# Swap by swap: a nanobody against a Halobacillus WYL domain-containing protein

Target, a WYL domain-containing protein from Halobacillus: MSDLMVRAKEEKAKIEIIYMSGQGTLTQRMIRVIAIRDTYILAYCFNRKEVRAFHTENILSAFPITNSRGVGA

Starting nanobody binder, numbered sequentially rather than by an antibody scheme: QVQLVESGGGLVQPGGSLRLSCAASGSTSSIIFVGWYRQAPGEQRESVASMSDRGDILYADSVKGRFTISRDNAKNTVALQMNSLKPEDTAVYYCHAISLYRGIFSNYWGQGTQVTVSS

Here is the predicted structure of the unmutated complex.
Amino acid sequence: MSDLMVRAKEEKAKIEIIYMSGQGTLTQRMIRVIAIRDTYILAYCFNRKEVRAFHTENILSAFPITNSRGVGA
Amino acid sequence: QVQLVESGGGLVQPGGSLRLSCAASGSTSSIIFVGWYRQAPGEQRESVASMSDRGDILYADSVKGRFTISRDNAKNTVALQMNSLKPEDTAVYYCHAISLYRGIFSNYWGQGTQVTVSS
Repeated sequence: MSDLMVRAKEEKAKIEIIYMSGQGTLTQRMIRVIAIRDTYILAYCFNRKEVRAFHTENILSAFPITNSRGVGA
Repeated sequence: QVQLVESGGGLVQPGGSLRLSCAASGSTSSIIFVGWYRQAPGEQRESVASMSDRGDILYADSVKGRFTISRDNAKNTVALQMNSLKPEDTAVYYCHAISLYRGIFSNYWGQGTQVTVSS
């Protein structure tokens, strides 16, 4: 688990992830991390306005977002 | 299997308070996350307040400072204290839980309780 996830949780910052679903579909998600666990994270997903769990092994990449402008782009 | 039952909704004047309660039953030890959502007519359902099994909390910006989520593990209940209510808070409020069992996440929803804030 990268320092980015830990820092994002502590600062309640938005980050972008690329997530692989159980069906092999890649999705881009803008999230705010709520909790970090060994095998999953809990995060608010801005795309769906809902909280969900993400398996850490399926998070393929994560990038910082400084303020929301990246969501509209 | 988890069942969620909400209570405590009703009609209240602007500036008033309500306390919602969500009772969980069934396989409650597998619950890793609980929260409250709301949905107004014609709107997308949105997360309002949420809490992990270790007490990590997130509030929607629109309710910060007015709403407080809390949990009573002895009674398997989650409450939402709603203060300084505004007409914009009018919605059906849903209890939500995420469970983890053998690597599989499951989502459970209550039937919802109506909150109406009107003069």

All structures and binding outcomes here are predictions from modeled target–binder complexes, not measurements.

## Step 1: p.Asp53Leu

Q: With p.Asp53Leu in the binder's CDR2, is predicted binding tightened or loosened?

A: Loosened, by the look of the model. Asp53 forms a salt bridge with target Arg37, whereas leucine finds no lasting contact. Losing that charge pair probably explains the decline. The starting design remains the running best.

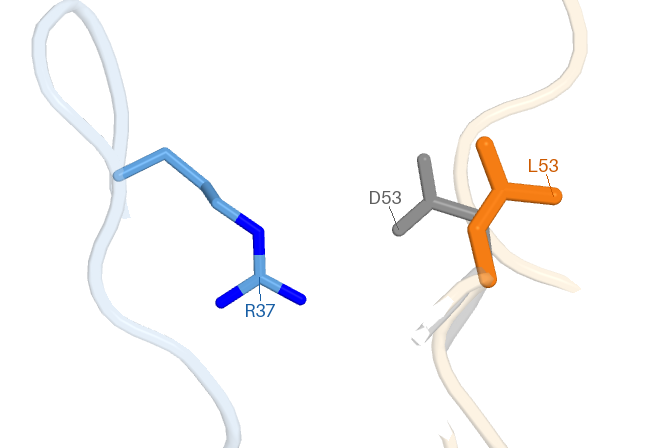
The p.Asp53Leu swap beside target Arg37, with the old side chain gray, the new one orange and target residues blue. These views use one predicted model apiece and draw its polar contacts as dashes; the text follows the consensus of the predictions, so the two can differ.

## Step 2: p.Ile32Met

Q: Is p.Ile32Met, in CDR1, a gain or a loss for predicted binding?

A: Seemingly a loss, so it is dropped. Both side chains rest against target Tyr40, but binder Gly103 loses its backbone hydrogen bond to target His55. The longer, more flexible methionine may disturb how CDR3 settles.

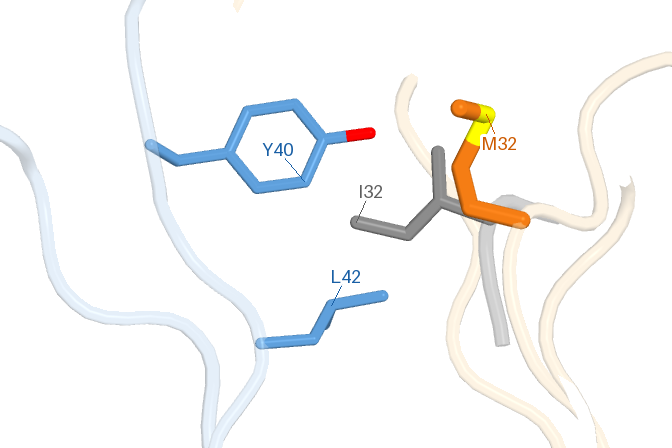
The p.Ile32Met swap with target Tyr40 and Leu42.

## Step 3: p.Asp56Tyr

Q: True or false: the CDR2 variant p.Asp56Tyr is predicted to bind less tightly than the running best.

A: True, by a wide margin, and it is discarded. Asp56 forms salt bridges with target Lys9 and Arg37 and lies against target Ile34 and Ala35. The tyrosine variant cannot be placed reliably, so its contacts are unknown. A bulky neutral ring presumably suits this positively charged patch poorly.

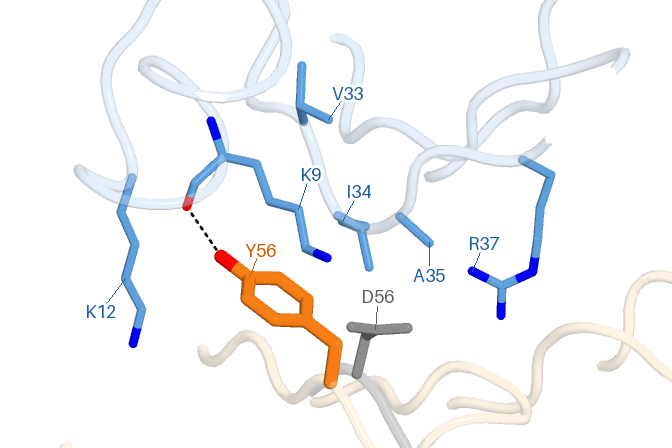
The p.Asp56Tyr swap amid target Lys9, Ile34, Ala35 and Arg37.

## Step 4: p.Ile57Ser and p.Gly103Pro

Q: What do p.Ile57Ser in CDR2 and p.Gly103Pro in CDR3 do to expected affinity?

A: They reduce it, and neither is kept. Binder position 57 has no persistent target contact before or after, and Pro103 retains glycine's backbone hydrogen bond to target His55. Elsewhere, the backbone bond between binder Ser47 and target Lys49 disappears. Proline may constrain the loop unfavorably, but either swap could be responsible.

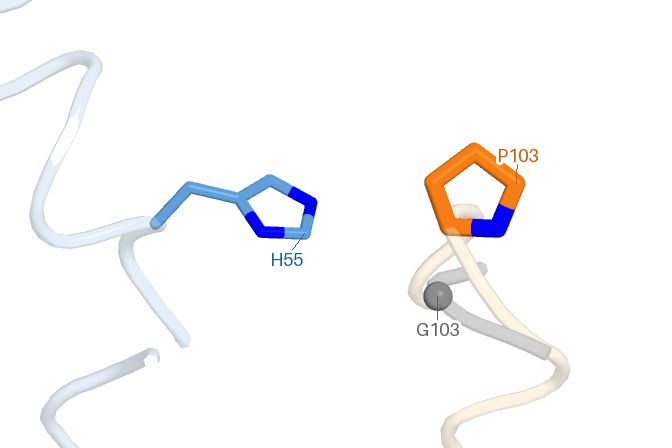
The p.Gly103Pro swap next to target His55.

## Step 5: p.Ile98Met

Q: With p.Ile98Met in CDR3, is modeled binding tightened or loosened?

A: Seemingly neither, so the running best stands. Ile98 touches target Val51 and Arg52, while methionine keeps only Arg52. Binder Asp61 gains a salt bridge to target Arg32 as binder Gly103 loses its bond to target His55. These changes may offset each other.

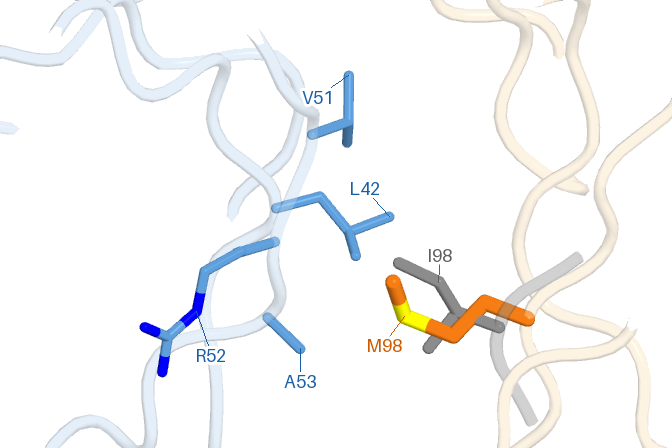
The p.Ile98Met swap with target Leu42, Val51, Arg52 and Ala53.

## Step 6: p.Asp56Glu

Q: Would you call p.Asp56Glu, in CDR2, a gain or a loss for predicted binding?

A: Seemingly a gain, and it becomes the running best. Glutamate preserves the salt bridges to target Lys9 and Arg37 and the contacts with target Ile34 and Ala35, and now also leans against Lys9. Its extra methylene probably lets the same negative charge fit more snugly.

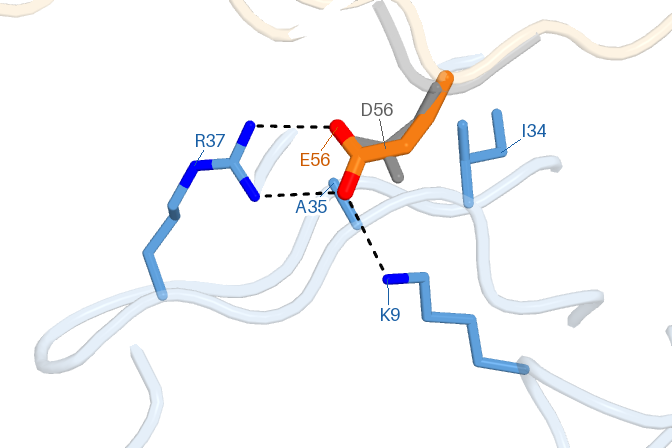
The p.Asp56Glu swap among target Lys9, Ile34, Ala35 and Arg37.

## Step 7: p.Arg54Lys and p.Glu56Thr

Q: True or false: with p.Arg54Lys and p.Glu56Thr in CDR2, predicted binding is weaker than in the running best.

A: True, far weaker, and both are dropped. Beforehand, binder Arg54 lies against target Arg37 despite their like charges, and Glu56 pairs with target Lys9 and Arg37. Afterward, no trustworthy arrangement emerges. Losing the acid is a plausible cause, echoing step 3, although the swaps are not separated.

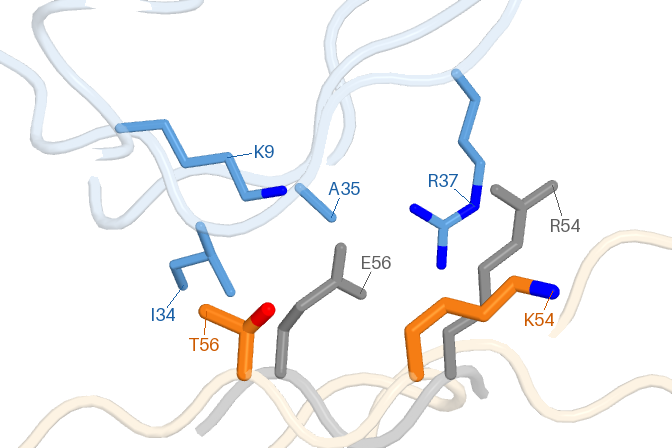
The p.Arg54Lys and p.Glu56Thr swaps with target Lys9, Ile34, Ala35 and Arg37.

## Step 8: p.Asp53Asn

Q: What does p.Asp53Asn, in CDR2, do to computed affinity?

A: It reduces it, so Asp53 stays. The salt bridge to target Arg37 becomes a hydrogen bond from a neutral amide. Asparagine has nearly aspartate's shape yet falls short, as leucine does, which suggests that the charge itself matters.

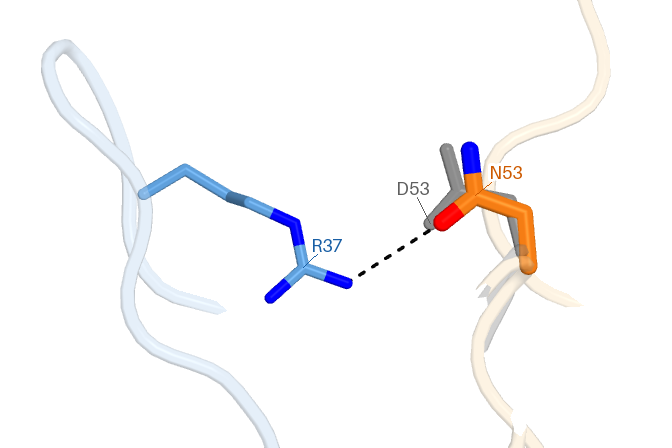
The p.Asp53Asn swap beside target Arg37.

## Step 9: p.Arg54Lys and p.Phe105Tyr

Q: With p.Arg54Lys in CDR2 and p.Phe105Tyr in CDR3, is predicted binding tightened or loosened?

A: Loosened, apparently, and neither is retained. Lysine still puts a positive charge against target Arg37, and tyrosine keeps phenylalanine's contacts with target Tyr40, Ala53 and His55. Binder Leu58 parts from target Tyr44, but the contacts do not reveal which swap does the harm.

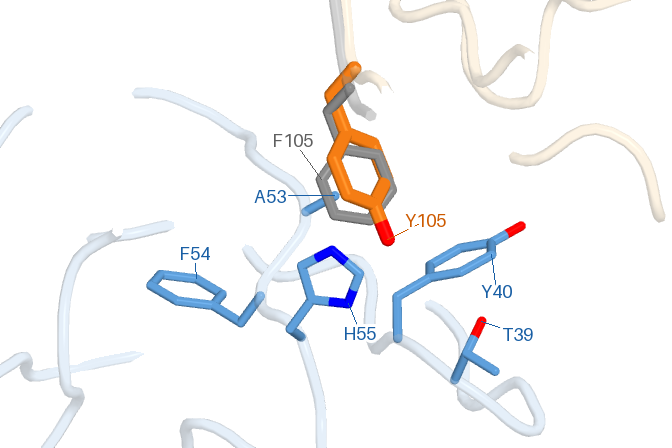
The p.Phe105Tyr swap with target Thr39, Tyr40, Ala53, Phe54 and His55.

## Step 10: p.Leu100Asp and p.Ser106Gly

Q: In your view, are the CDR3 swaps p.Leu100Asp and p.Ser106Gly a gain or a loss for modeled binding?

A: Seemingly a gain, and both join the running best. Leu100 rests on target Tyr40, which aspartate only grazes, and binder position 106 has no stable target contact either way.

The new contacts arise elsewhere. Binder Arg45, in the framework, gains a hydrogen bond to the backbone of target Arg48 and a salt bridge with target Glu50, while binder Ile98 picks up target Val51. In exchange, binder Gln44, Glu46 and Ser47 lose contacts with target Arg48, Lys49 and Tyr44, respectively. The altered loop may let the nanobody seat differently, but neither swap can be credited alone.

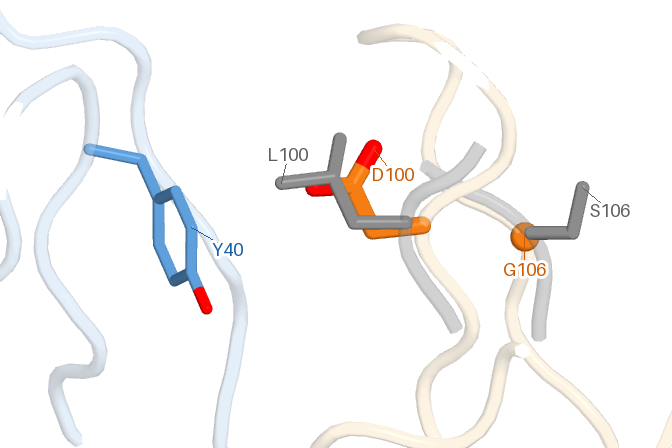
The p.Leu100Asp and p.Ser106Gly swaps with target Tyr40.

## Step 11: p.Phe105Lys

Q: True or false: the CDR3 variant p.Phe105Lys is expected to bind less tightly than the running best.

A: True, much less tightly, and it is rejected. In the running best, Phe105 nestles against target Tyr40, Ala53, Phe54 and His55. With lysine, the model finds no dependable placement. This largely aromatic patch probably accommodates a flexible, charged chain poorly.

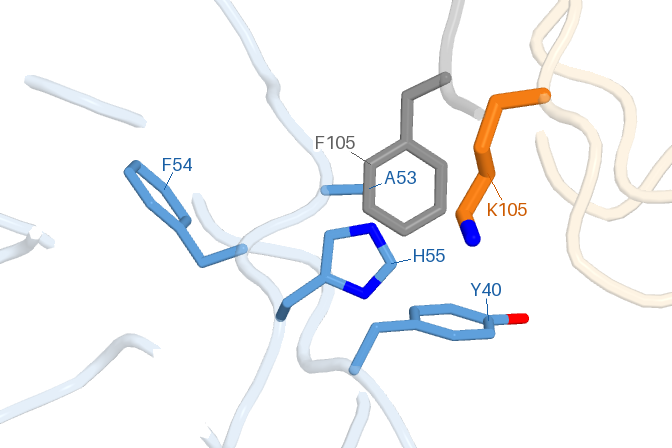
The p.Phe105Lys swap with target Tyr40, Ala53, Phe54 and His55.

## Step 12: p.Ser52Asp and p.Leu58Met

Q: What do p.Ser52Asp and p.Leu58Met, both in CDR2, do to predicted affinity?

A: They leave it about the same, and neither is adopted. Asp52 turns serine's hydrogen bond with target Arg37 into a salt bridge, but binder Glu56 loses its own bridge to that arginine. Met58 touches target Ile34, as leucine does. The acids may be competing for one partner.

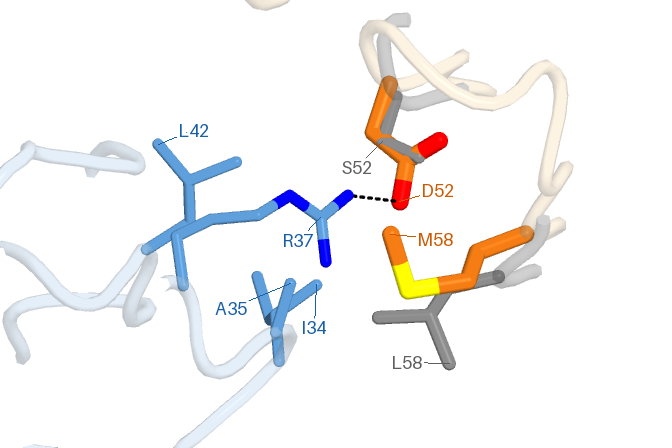
The p.Ser52Asp and p.Leu58Met swaps with target Ile34, Ala35, Arg37 and Leu42.

## Step 13: p.Phe105Ile

Q: With p.Phe105Ile in CDR3, is computed binding tightened or loosened?

A: Greatly loosened, by the look of it, so Phe105 stays. Isoleucine reaches target Ala53 and His55 but gives up target Tyr40 and Phe54. Being hydrophobic seems insufficient, as a short, branched chain cannot span the surface that the ring covers.

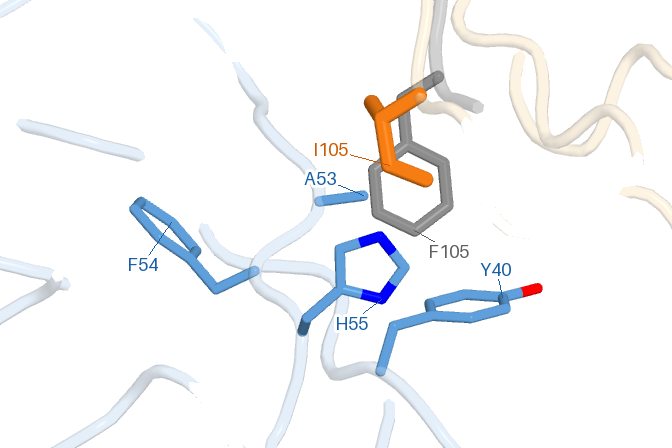
The p.Phe105Ile swap with target Tyr40, Ala53, Phe54 and His55.

## Step 14: p.Phe33Pro and p.Phe105Leu

Q: Are p.Phe33Pro in CDR1 and p.Phe105Leu in CDR3 a gain or a loss for predicted binding?

A: Seemingly a heavy loss, and both are discarded. Phe33 contacts target Ile34, Leu42 and Val51, of which proline keeps only Leu42. Leu105 loses target Tyr40 and Phe54 and merely brushes target Ala53 and His55.

Binder Arg45 also loses its bonds to target Arg48 and Glu50, and binder Ser52 its bond to target Arg37. Contacts gained by binder Ile32, Gln44 and Glu46 apparently fail to compensate. Removing either ring could contribute.

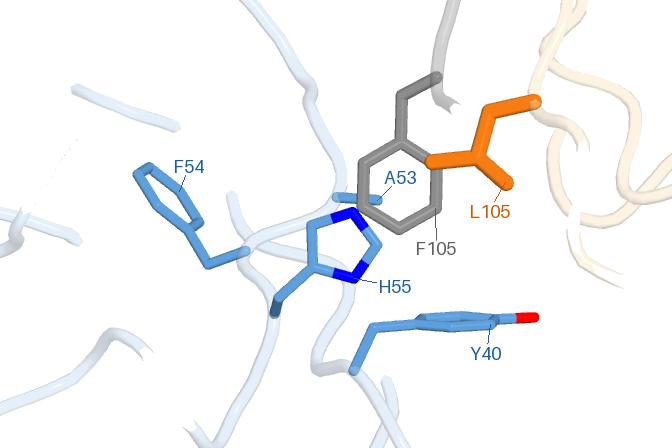
The p.Phe105Leu swap with target Tyr40, Ala53, Phe54 and His55.

## Step 15: p.Ser52Leu

Q: True or false: the CDR2 variant p.Ser52Leu is predicted to bind less tightly than the running best.

A: False; predicted binding is tighter, and this becomes the running best. Serine's hydrogen bond to target Arg37 gives way to leucine's contacts with target Ile34 and Leu42. Covering these nonpolar strand residues is probably worth more than another polar link to an arginine that already has acidic partners.

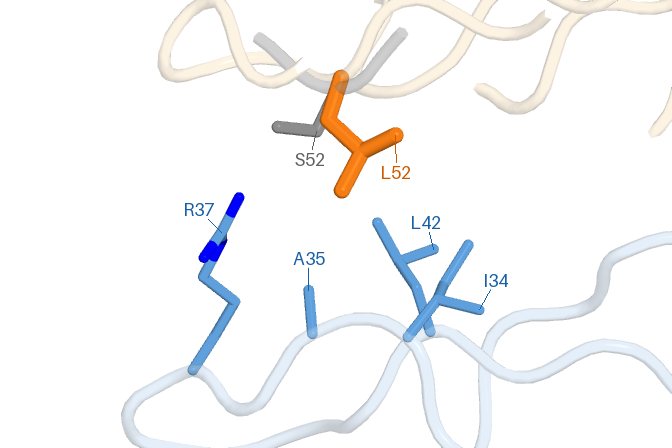
The p.Ser52Leu swap with target Ile34, Ala35, Arg37 and Leu42.

## Step 16: p.Phe33Asn

Q: What does p.Phe33Asn, in CDR1, do to expected affinity?

A: It reduces it, so Phe33 stays. In the running best, the ring sits against target Val51, which asparagine hardly reaches. A smaller, polar amide is probably a poor match for that nonpolar side chain.

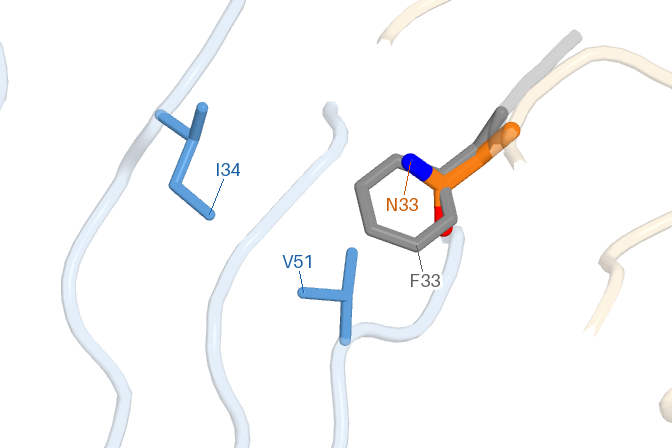
The p.Phe33Asn swap with target Ile34 and Val51.

## Step 17: p.Phe105Met

Q: With p.Phe105Met in CDR3, is modeled binding tightened or loosened?

A: Loosened, it appears, and the running best is unchanged. Methionine meets target Tyr40, Ala53 and His55, as phenylalanine now does, and binder Asp53 and His96 even gain packing against target Arg37 and Glu50, respectively. The contacts therefore do not explain the decline, though a rigid, flat ring may fit better than a flexible chain.

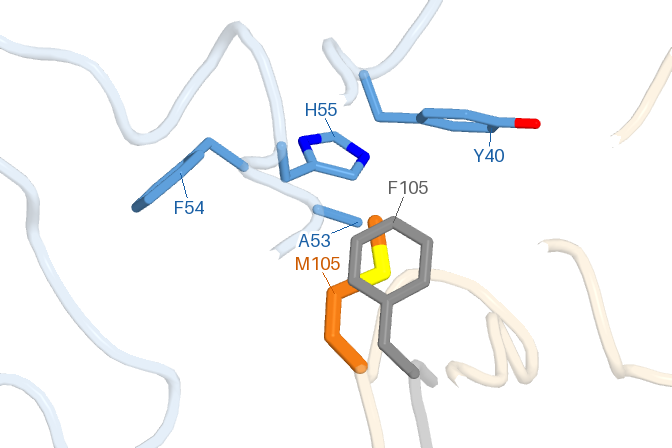
The p.Phe105Met swap with target Tyr40, Ala53, Phe54 and His55.

## The resulting design

The overall best carries p.Ser52Leu, p.Asp56Glu, p.Leu100Asp and p.Ser106Gly. It is predicted to bind far better than the starting nanobody, and its interface is modeled with confidence.

Its sequence: QVQLVESGGGLVQPGGSLRLSCAASGSTSSIIFVGWYRQAPGEQRESVASMLDRGEILYADSVKGRFTISRDNAKNTVALQMNSLKPEDTAVYYCHAISDYRGIFGNYWGQGTQVTVSS

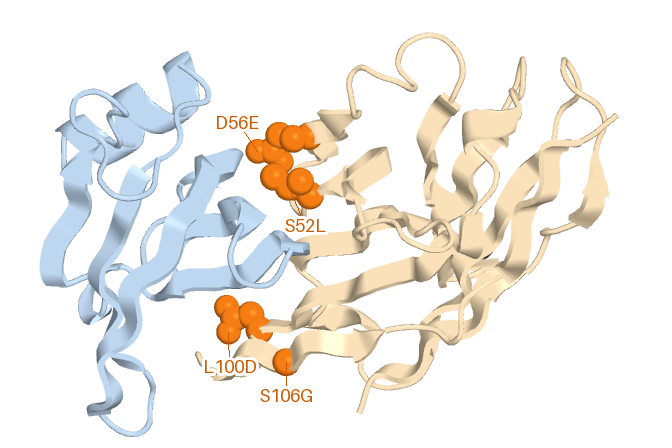
The whole final complex, with the target pale blue, the binder pale orange and side chains that differ from the start as orange spheres.

## What this target wants from a binder

In CDR2, the predictions favor acids at binder positions 53 and 56 facing target Arg37, with aspartate at 53 and the longer glutamate at 56. At position 52 they favor a nonpolar leucine covering target Ile34 and Leu42, alongside binder Leu58 on Ile34.

They also favor phenylalanine at binder position 105, against target Tyr40, Ala53 and His55, and at position 33, against target Val51. Every variant that replaces either ring fares worse. At binder position 32, beside target Tyr40, isoleucine does better than methionine.

The framework shares the modeled interface: binder Tyr37 and Arg45 hydrogen-bond to the target backbone, and Arg45 pairs with target Glu50. In CDR3, Ile98 covers target Val51 and Arg52, and the Gly103 backbone bonds to target His55. Binder Asp100 and Gly106 are supported only as a pair.

The predictions argue against neutralizing binder positions 53 or 56 and against smaller, polar or charged replacements for the two phenylalanines. Crowding another acid around target Arg37, tried only alongside p.Leu58Met, brings no apparent benefit.